# Shaping a nanobody for a helix-and-loop site on an AraC family regulator

The site on this target, an AraC family transcriptional regulator from Bacteroidota, poses a problem of mixed chemistry. Methionine, leucine and phenylalanine side chains lie among asparagines and charged residues, on helices and the loops between them. A binder has to cover the oily surfaces without cutting the polar groups off from water or other hydrogen-bonding partners.

The binder is a nanobody (VHH). All structures and binding outcomes here come from computation, not from measurement.

Target sequence, possibly one domain of the protein: MYLHTLISREISSFKSIIEMNTYSNLKLEEIAFLCNMSLSTFKRRFISEYNEAPGKWLKNKRLQRAKKMLESGNLKPSDIYLEMGYNNLSNFSTAFKKKFGVSPKNVF

Starting nanobody: QVQLQESGGGLVQAGGSLRLSCAVSGISVSDLPLYWYRQAPGKQRELVAIITIQDLINYADSAKGRFTISRDNTKNTVYLQMDNLKPEDTAVYYCNASNLKSRYWGQGTQVTVSS

Backbone model:
């Protein structure tokens, strides 16, 4: 049994679980639970692997998806902000504009 | 309106088995992650088992090898099979369907394991 192979499988499983759950709207502690980790261990491991806090990383990924959804022309910000994890449209709009430089209602 | 109704709790001797059921209405059991939590008297509620919409499953360390979560999409029901029960498994067990957007709880079912 080779140590390098075991480490590679663990890294693959960790990243696979994160990828499968990037848009599932699970809480961070639930994603950590899927990884067999406490939330604190999950956060430390995530920062080591991604160089970013997991909450911020997930938020950014969800904003990128929201932008693609709005660019399709089929959805309005009011249709999607809850799925992006925001309690209200104003907070979603502020975060979106901070990341992309335009309000979500002005995306084409 | 969404309702979750647990059943199958009761009194059982240590080493015994119980199967908890959670009947769900108002949503499909395939549309949200599903959870079993438990809360012993004077303790914090703890997550026992999860099944995601992609069928990823995991358990608390205290439950691994003894408990099995499953769902039946045709009966719209979530199960927790509990084997080799121990007195420390005594708690109210709660079914939950939730994500960041929605959160739904059942009323709980009592499980009591006598030594």
């Amino acid at each position: 049994m080779y140590l390098h192979t075991l480490i590679s499988r663990e890294i693959s499983s960790f990243k696979s679980i994160i990828e499968m759950n990037t848009y599932s709207n699970l809480k961070l502690e639930e994603i950590a639970f899927l990884c067999n980790m406490s939330l604190s261990t999950f956060k430390r491991r995530f920062i080591s692997e991604y160089n970013e806090a997991p909450g911020k990383w997930l938020k950014n990924k969800r904003l990128q998806r929201a932008k693609k959804m709005l660019e399709s022309g089929n959805l309005k910000p009011s249709d999607i902000y809850l799925e992006m994890g925001y309690n209200n449209l104003s907070n979603f709009s502020t975060a979106f504009k901070k990341k992309f430089g335009v309000s979500p209602k002005n995306v084409f | 309106q969404v309702q979750l109704q647990e059943s199958g709790g009761g009194l059982v001797q240590a080493g015994g088995s119980l199967r908890l059921s959670c009947a769900v209405s108002g949503i499909s059991v395939s549309d949200l992650p599903l959870y079993w939590y438990r809360q012993a008297p004077g303790k914090q509620r703890e997550l026992v088992a999860i099944i995601t919409i992609q069928d990823l499953i995991n358990y608390a360390d205290s439950a691994k090898g003894r408990f099995t979560i499953s769902r039946d999409n045709t009966k719209n029901t979530v199960y927790l099979q509990m084997d080799n029960l121990k007195p420390e498994d005594t708690a109210v067990y709660y079914c939950n369907a939730s994500n960041l957007k929605s959160r739904y709880w059942g009323q709980g079912t009592q499980v009591t394991v006598s030594s």

Numbering runs sequentially along each chain and follows no antibody scheme. Each trial makes one mutation in the working design, meaning the best design so far, and is compared with it.

## The CDR2 flank and the CDR3 tip

Trial 1 changes the binder's Asn58 to Gly in CDR2. The asparagine lies against the target's Phe33 and hydrogen bonds to that residue's backbone and to the target's Asn36. The mutation is predicted to improve binding, and Gly58 enters the working design. Glycine only grazes the target's Phe33 and Leu34, so the contacts do not explain the gain. The asparagine's hydrogen bonds may not repay the cost of taking it out of water, or glycine may let the backbone settle more comfortably.

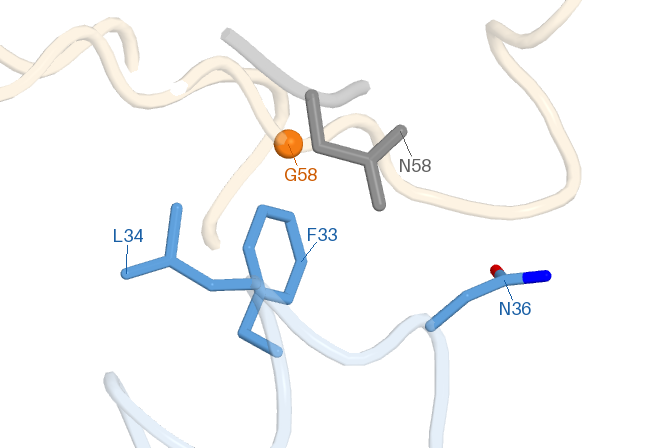
Asn58 to Gly near the target's Phe33, Leu34 and Asn36, with the old side chain in gray, the new one in orange and target residues in blue. In every panel, a dashed line is a polar contact in that particular model; the discussion ignores those that don't recur across predictions.

Trial 2 moves to CDR3, where Lys101 rests against the target's Leu82, and mutates it to Ile. The result is a predicted loss, so lysine stays. Isoleucine also contacts Leu82, which leaves the cause unclear. Lysine's flexible chain may suit the spot better, offering nonpolar contact while keeping its charged tip in water.

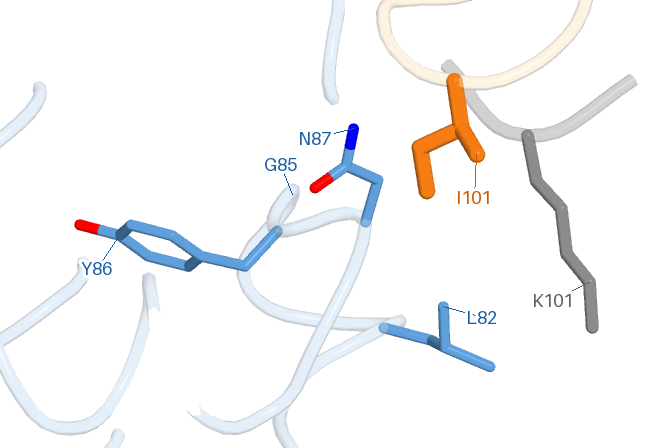
Lys101 to Ile, with the target's Leu82, Gly85, Tyr86 and Asn87.

## CDR2 positions around Leu34

Trial 3 takes Asp55, a CDR2 residue with no lasting target contact, to Gly. Predicted binding is essentially unchanged, and the working design keeps aspartate. Glycine finds no partner either, suggesting that this side chain contributes little to the interface.

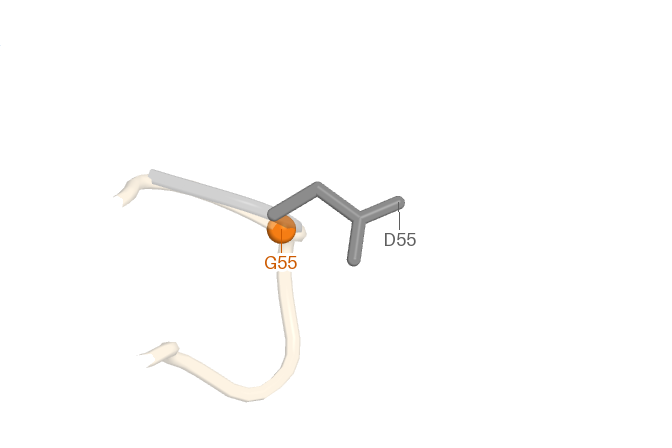
Asp55 to Gly, with no target residue near enough to be drawn.

Trial 4 mutates Thr52 to Arg. This small CDR2 side chain sits against the target's Leu34. The change is predicted to impair binding severely and is discarded. With arginine, the nanobody cannot be placed reliably on the target, so there are no new contacts to interpret. A long, charged side chain probably finds neither room nor a compensating partner beside the leucine.

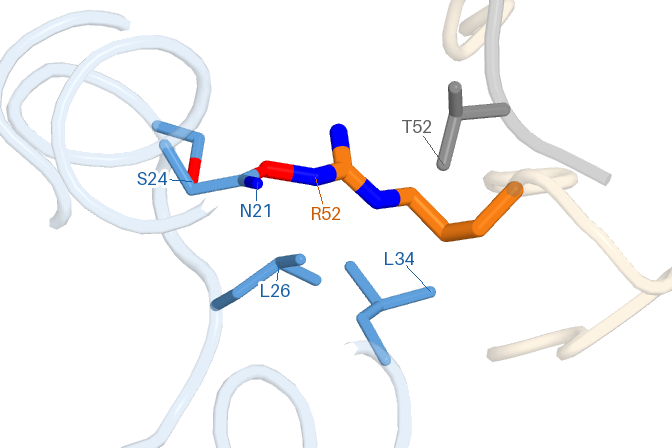
Thr52 to Arg, with the target's Asn21, Ser24, Leu26 and Leu34.

## CDR3 against the Asn25 loop

In trial 5, Leu100 of CDR3, which in the working design leans on the target's Asn25, becomes His. Predicted binding stays about level, and leucine remains. Histidine keeps the contact with Asn25 and also hydrogen bonds to it. The bond may merely offset the cost of partly burying a polar ring.

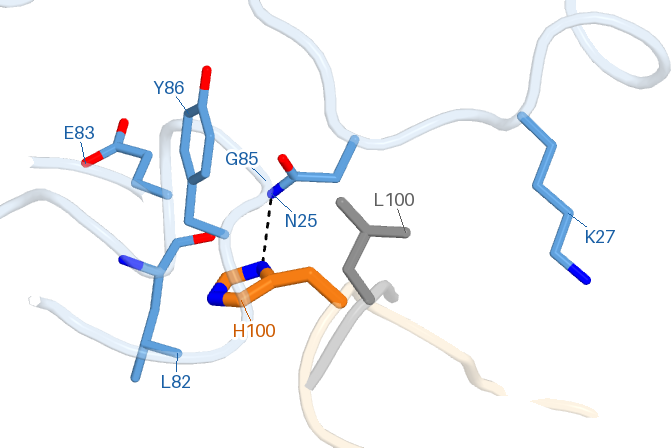
Leu100 to His, with target residues including Asn25, Lys27, Leu82 and Glu83.

Trial 6 returns to the same leucine beside Asn25 and changes Leu100 to Phe. This brings a predicted gain, and Phe100 is carried forward. The ring spans the target's Ser24 and Asn25 on one side and Leu82 and Glu83 on the other. Elsewhere, the binder's Pro33 meets Asn25, its Ile50 meets the target's Leu26, and its Ser98 forms a backbone hydrogen bond with Asn25. Since histidine offers no advantage, a ring alone seems insufficient. The likely benefit is a larger nonpolar face that bridges two stretches of the target.

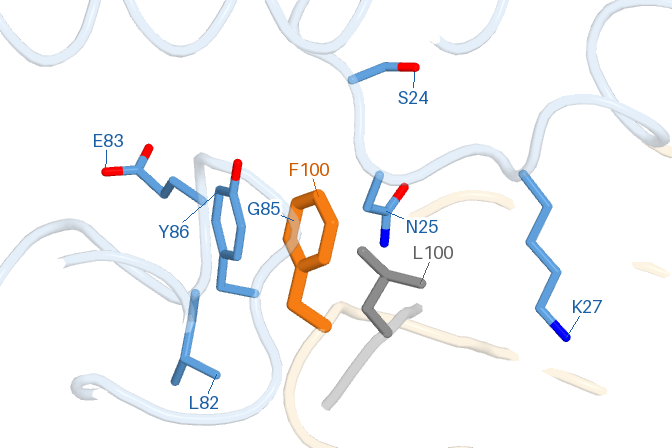
Leu100 to Phe, with target residues including Ser24, Asn25, Leu82 and Glu83.

## The Met20 and Phe33 ends of the helical patch

Trial 7 mutates Gln54 to Val in CDR2, where glutamine lies along the target's Met20. Valine is predicted to impair binding and is not kept. It scarcely reaches Met20, the binder's Leu56 trades Met20 for the target's Ile17, and the binder's Ile50 loses Leu26. Reach appears to matter here, as a more hydrophobic side chain is of little use if it stops short of the methionine.

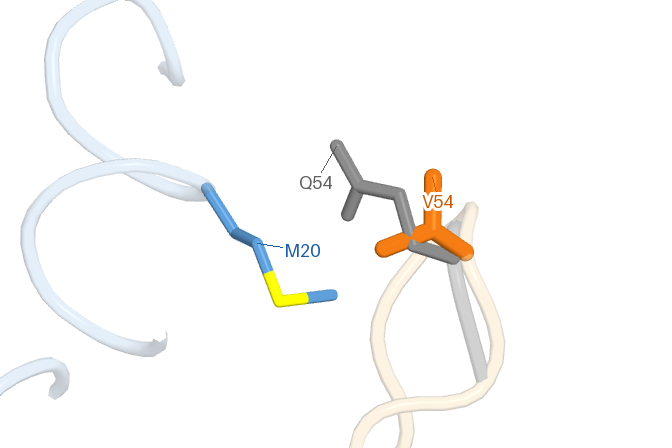
Gln54 to Val beside the target's Met20.

Trial 8 changes Tyr59 to Asn, at a CDR2 position that only brushes the target's Phe33. There is no appreciable change in predicted binding, and tyrosine stays. Asparagine makes faint contact with Phe33 and the target's Asn36, so the aromatic ring seems to add little to recognition.

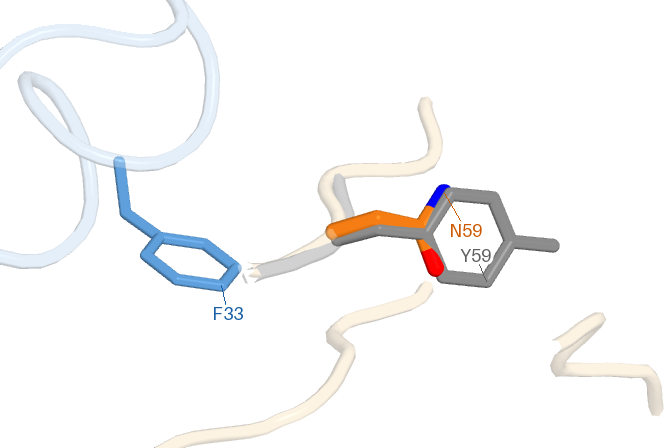
Tyr59 to Asn near the target's Phe33.

Trial 9 takes the same Tyr59, with its marginal hold on Phe33, to Leu. The prediction again comes out about even, leaving the working design as it is. Leucine skims Phe33 and Asn36, while the binder's Ile50 shifts from the target's Leu26 to Glu30 and its Leu56 picks up Ile17. Aromatic, polar and aliphatic residues all fare alike, which suggests that position 59 is peripheral.

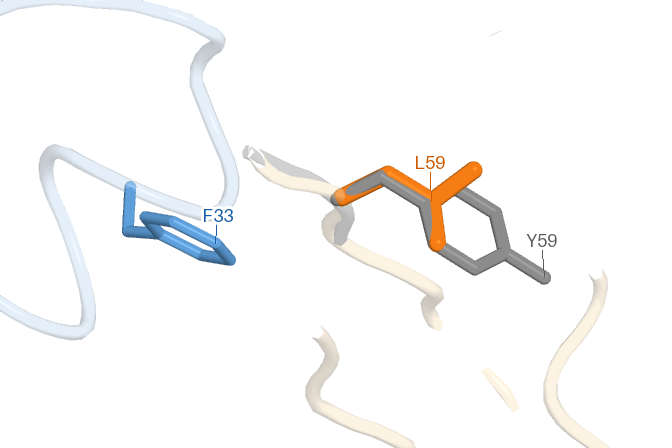
Tyr59 to Leu near the target's Phe33.

## CDR1 opposite Glu30

Trial 10 mutates Tyr35 to His in CDR1. The tyrosine both rests against the target's Glu30 and hydrogen bonds to it. A large predicted loss follows, and tyrosine is retained. Histidine has only glancing contact with the target's Leu26 and Glu30. The binder's Tyr37 takes up a hydrogen bond to Glu30 and its Leu56 gains Ile17, but these do not make up the difference. Tyr35 probably has the length to bring its hydroxyl to the carboxylate while its ring covers the side chain, and the shorter histidine does neither well.

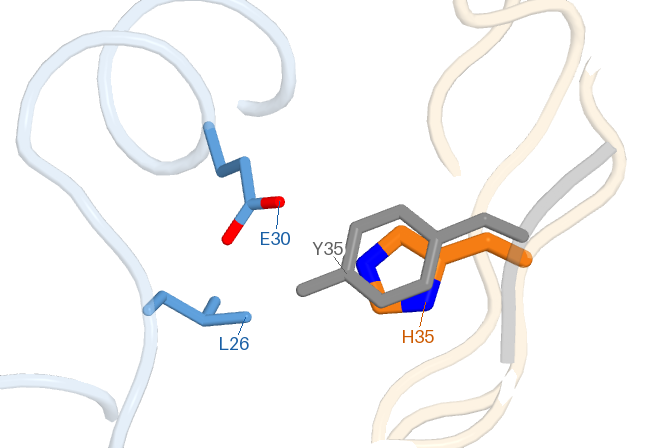
Tyr35 to His, with the target's Leu26 and Glu30.

## CDR2 over Met20 and Leu34

Trial 11 shortens Ile57 to Val, at a CDR2 position on the fringe of the target's Leu34. The mutation is predicted to be roughly neutral and is not adopted. Valine keeps the same light contact, although the binder's Leu56 loses Leu34 and its Lys101 loses Leu82. Isoleucine's extra carbon appears to matter little.

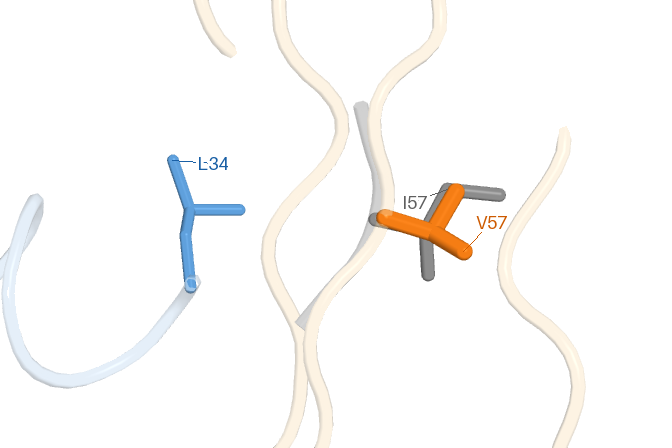
Ile57 to Val near the target's Leu34.

Trial 12 changes Leu56 to Ala. This CDR2 leucine sits against both Met20 and Leu34 of the target. Alanine is predicted to impair binding, so leucine stays. The methyl group hardly reaches either residue, and in CDR3, Ser98 loses its backbone hydrogen bond with the target's Asn25 and Phe100 loses Ser24. Leucine probably fills a hydrophobic gap and helps hold the whole nanobody in position.

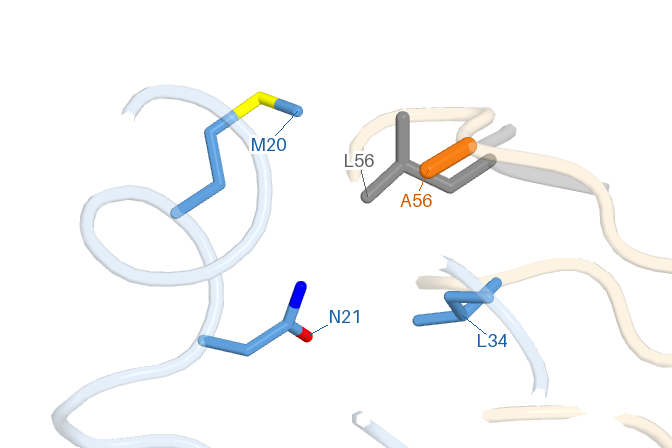
Leu56 to Ala, with the target's Met20, Asn21 and Leu34.

Trial 13 mutates Leu56 to Lys, again between the target's Met20 and Leu34. Here the predicted loss is large, and the mutation is dropped. No dependable bound arrangement emerges. Together with alanine, this suggests that the position needs both bulk and nonpolar character, and that bringing a charge into the patch costs more than leaving it underfilled.

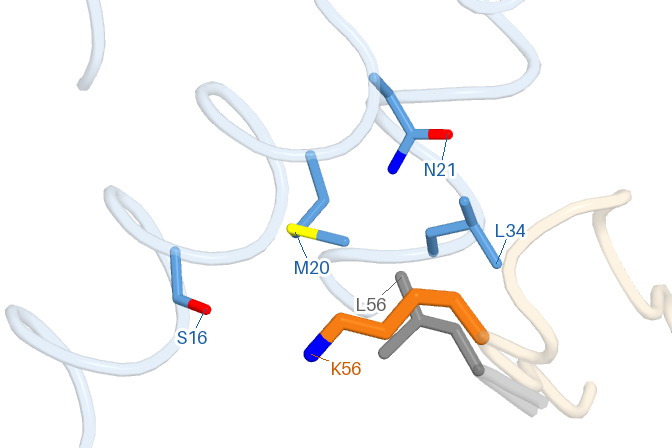
Leu56 to Lys, with the target's Ser16, Met20, Asn21 and Leu34.

## CDR1 and CDR3 at Asn25 and Leu26

Trial 14 changes the binder's Pro33 to Val in CDR1, where proline contacts the target's Asn25 and Leu26. The mutation is predicted to improve binding, and Val33 joins the working design. Valine contacts Leu26 alone, the binder's Ile50 loses Leu26, and its Ser98 gives up the backbone hydrogen bond with Asn25. These changes do not account for the gain. One possibility is that removing proline's ring frees the backbone to fit the site better.

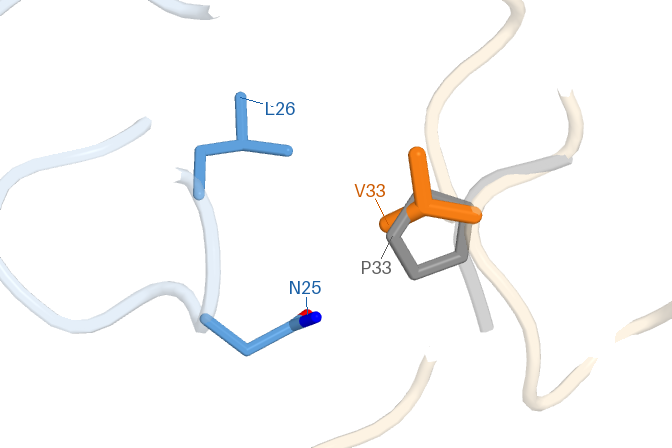
Pro33 to Val, with the target's Asn25 and Leu26.

Trial 15 mutates Asn99 to Val in CDR3. In the working design, this asparagine makes only slight contact with the target's Asn25. Valine is predicted to impair binding sharply and is not carried forward. It has no lasting target contact, and its neighbors rearrange. Ser98 loses a hydrogen bond it was making to Asn25, Phe100 comes away from the target's Ser24 and Asn25, and Lys101 now touches the target's Gly85 and hydrogen bonds to its backbone. Asn99 probably supports a loop shape that the beta-branched valine disfavors, so a residue with little direct contact can still matter greatly.

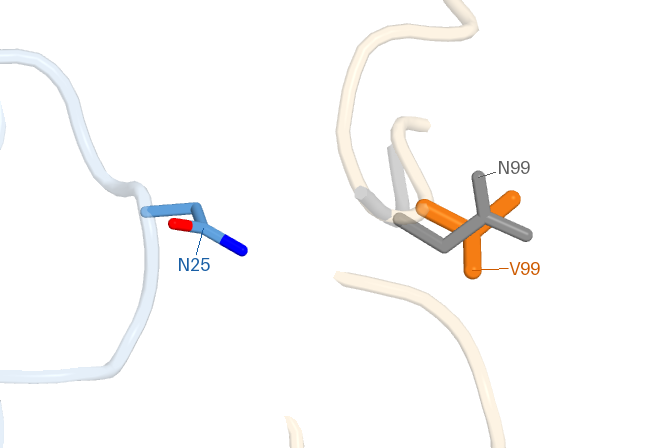
Asn99 to Val near the target's Asn25.

Trial 16 takes the binder's Val33, which sits against the target's Leu26, to Gln. Predicted binding holds about steady, and valine remains. Glutamine preserves the Leu26 contact and adds a hydrogen bond to the target's Asn25, to no net benefit. That two such different residues perform alike fits the idea that the earlier gain comes from removing proline.

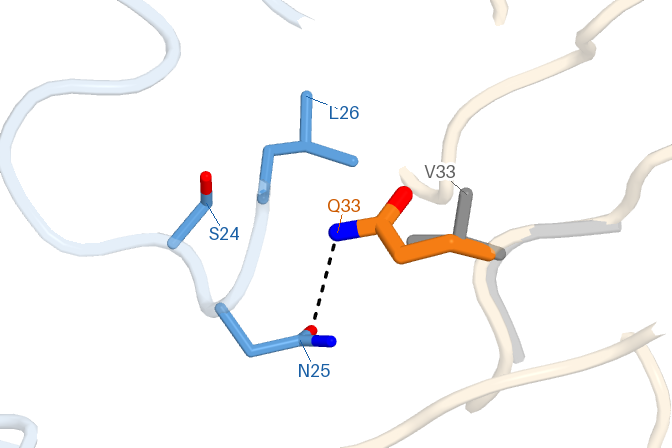
Val33 to Gln, with the target's Ser24, Asn25 and Leu26.

## The resulting interface

The best design overall is the one from trial 14, combining Asn58 to Gly, Leu100 to Phe and Pro33 to Val. It shows a large predicted gain over the starting nanobody, and its interface is modelled with confidence.

Final nanobody: QVQLQESGGGLVQAGGSLRLSCAVSGISVSDLVLYWYRQAPGKQRELVAIITIQDLIGYADSAKGRFTISRDNTKNTVYLQMDNLKPEDTAVYYCNASNFKSRYWGQGTQVTVSS

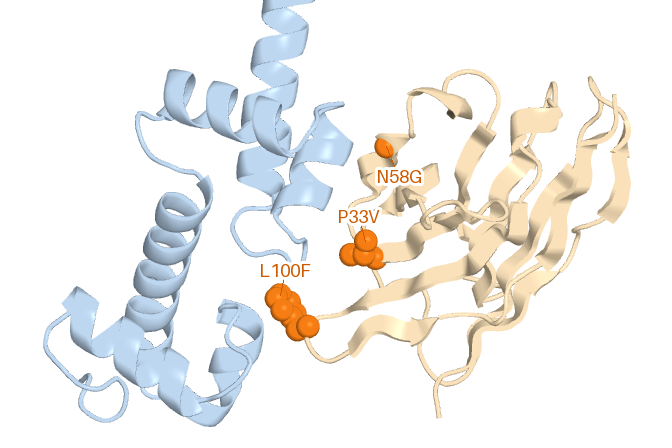
The whole final complex, with the target in pale blue, the binder in pale orange and the side chains that differ from the start as orange spheres.

## What the target wants

On the target's helical patch, the predictions favor close, uncharged contact. The binder's Leu56 spans Met20 and Leu34, compact Thr52 fits beside Leu34, and Gln54 has the length to reach Met20. The target's Glu30 is better served by Tyr35 than by histidine. Around the target's Asn25, the predictions favor a broad nonpolar ring at binder position 100 that extends to Leu82 and Glu83, with Asn99 and Lys101 kept on either side. They also prefer glycine to asparagine at binder position 58, and valine or glutamine to proline at 33, while 55, 57 and 59 tolerate the changes tried.

Other modelled contacts are untested by mutation. The binder's Leu47, Ile50 and Ala60 cover the target's Phe33, its Lys64 hydrogen bonds to Asn36, and its Ser98 hydrogen bonds to Asn25. The binder's Arg103 forms a salt bridge with Glu30 but also lies near the like-charged Lys27 of the target.

The predictions argue against long, positively charged side chains at binder positions 52 and 56, shorter ones at 35, 54 and 56, and beta-branched ones at 99 and 101. They give no reward for the extra hydrogen bonds tried at the target's Asn25, and favor instead a snug nonpolar fit, a tyrosine for Glu30 and a CDR3 that keeps Phe100 seated.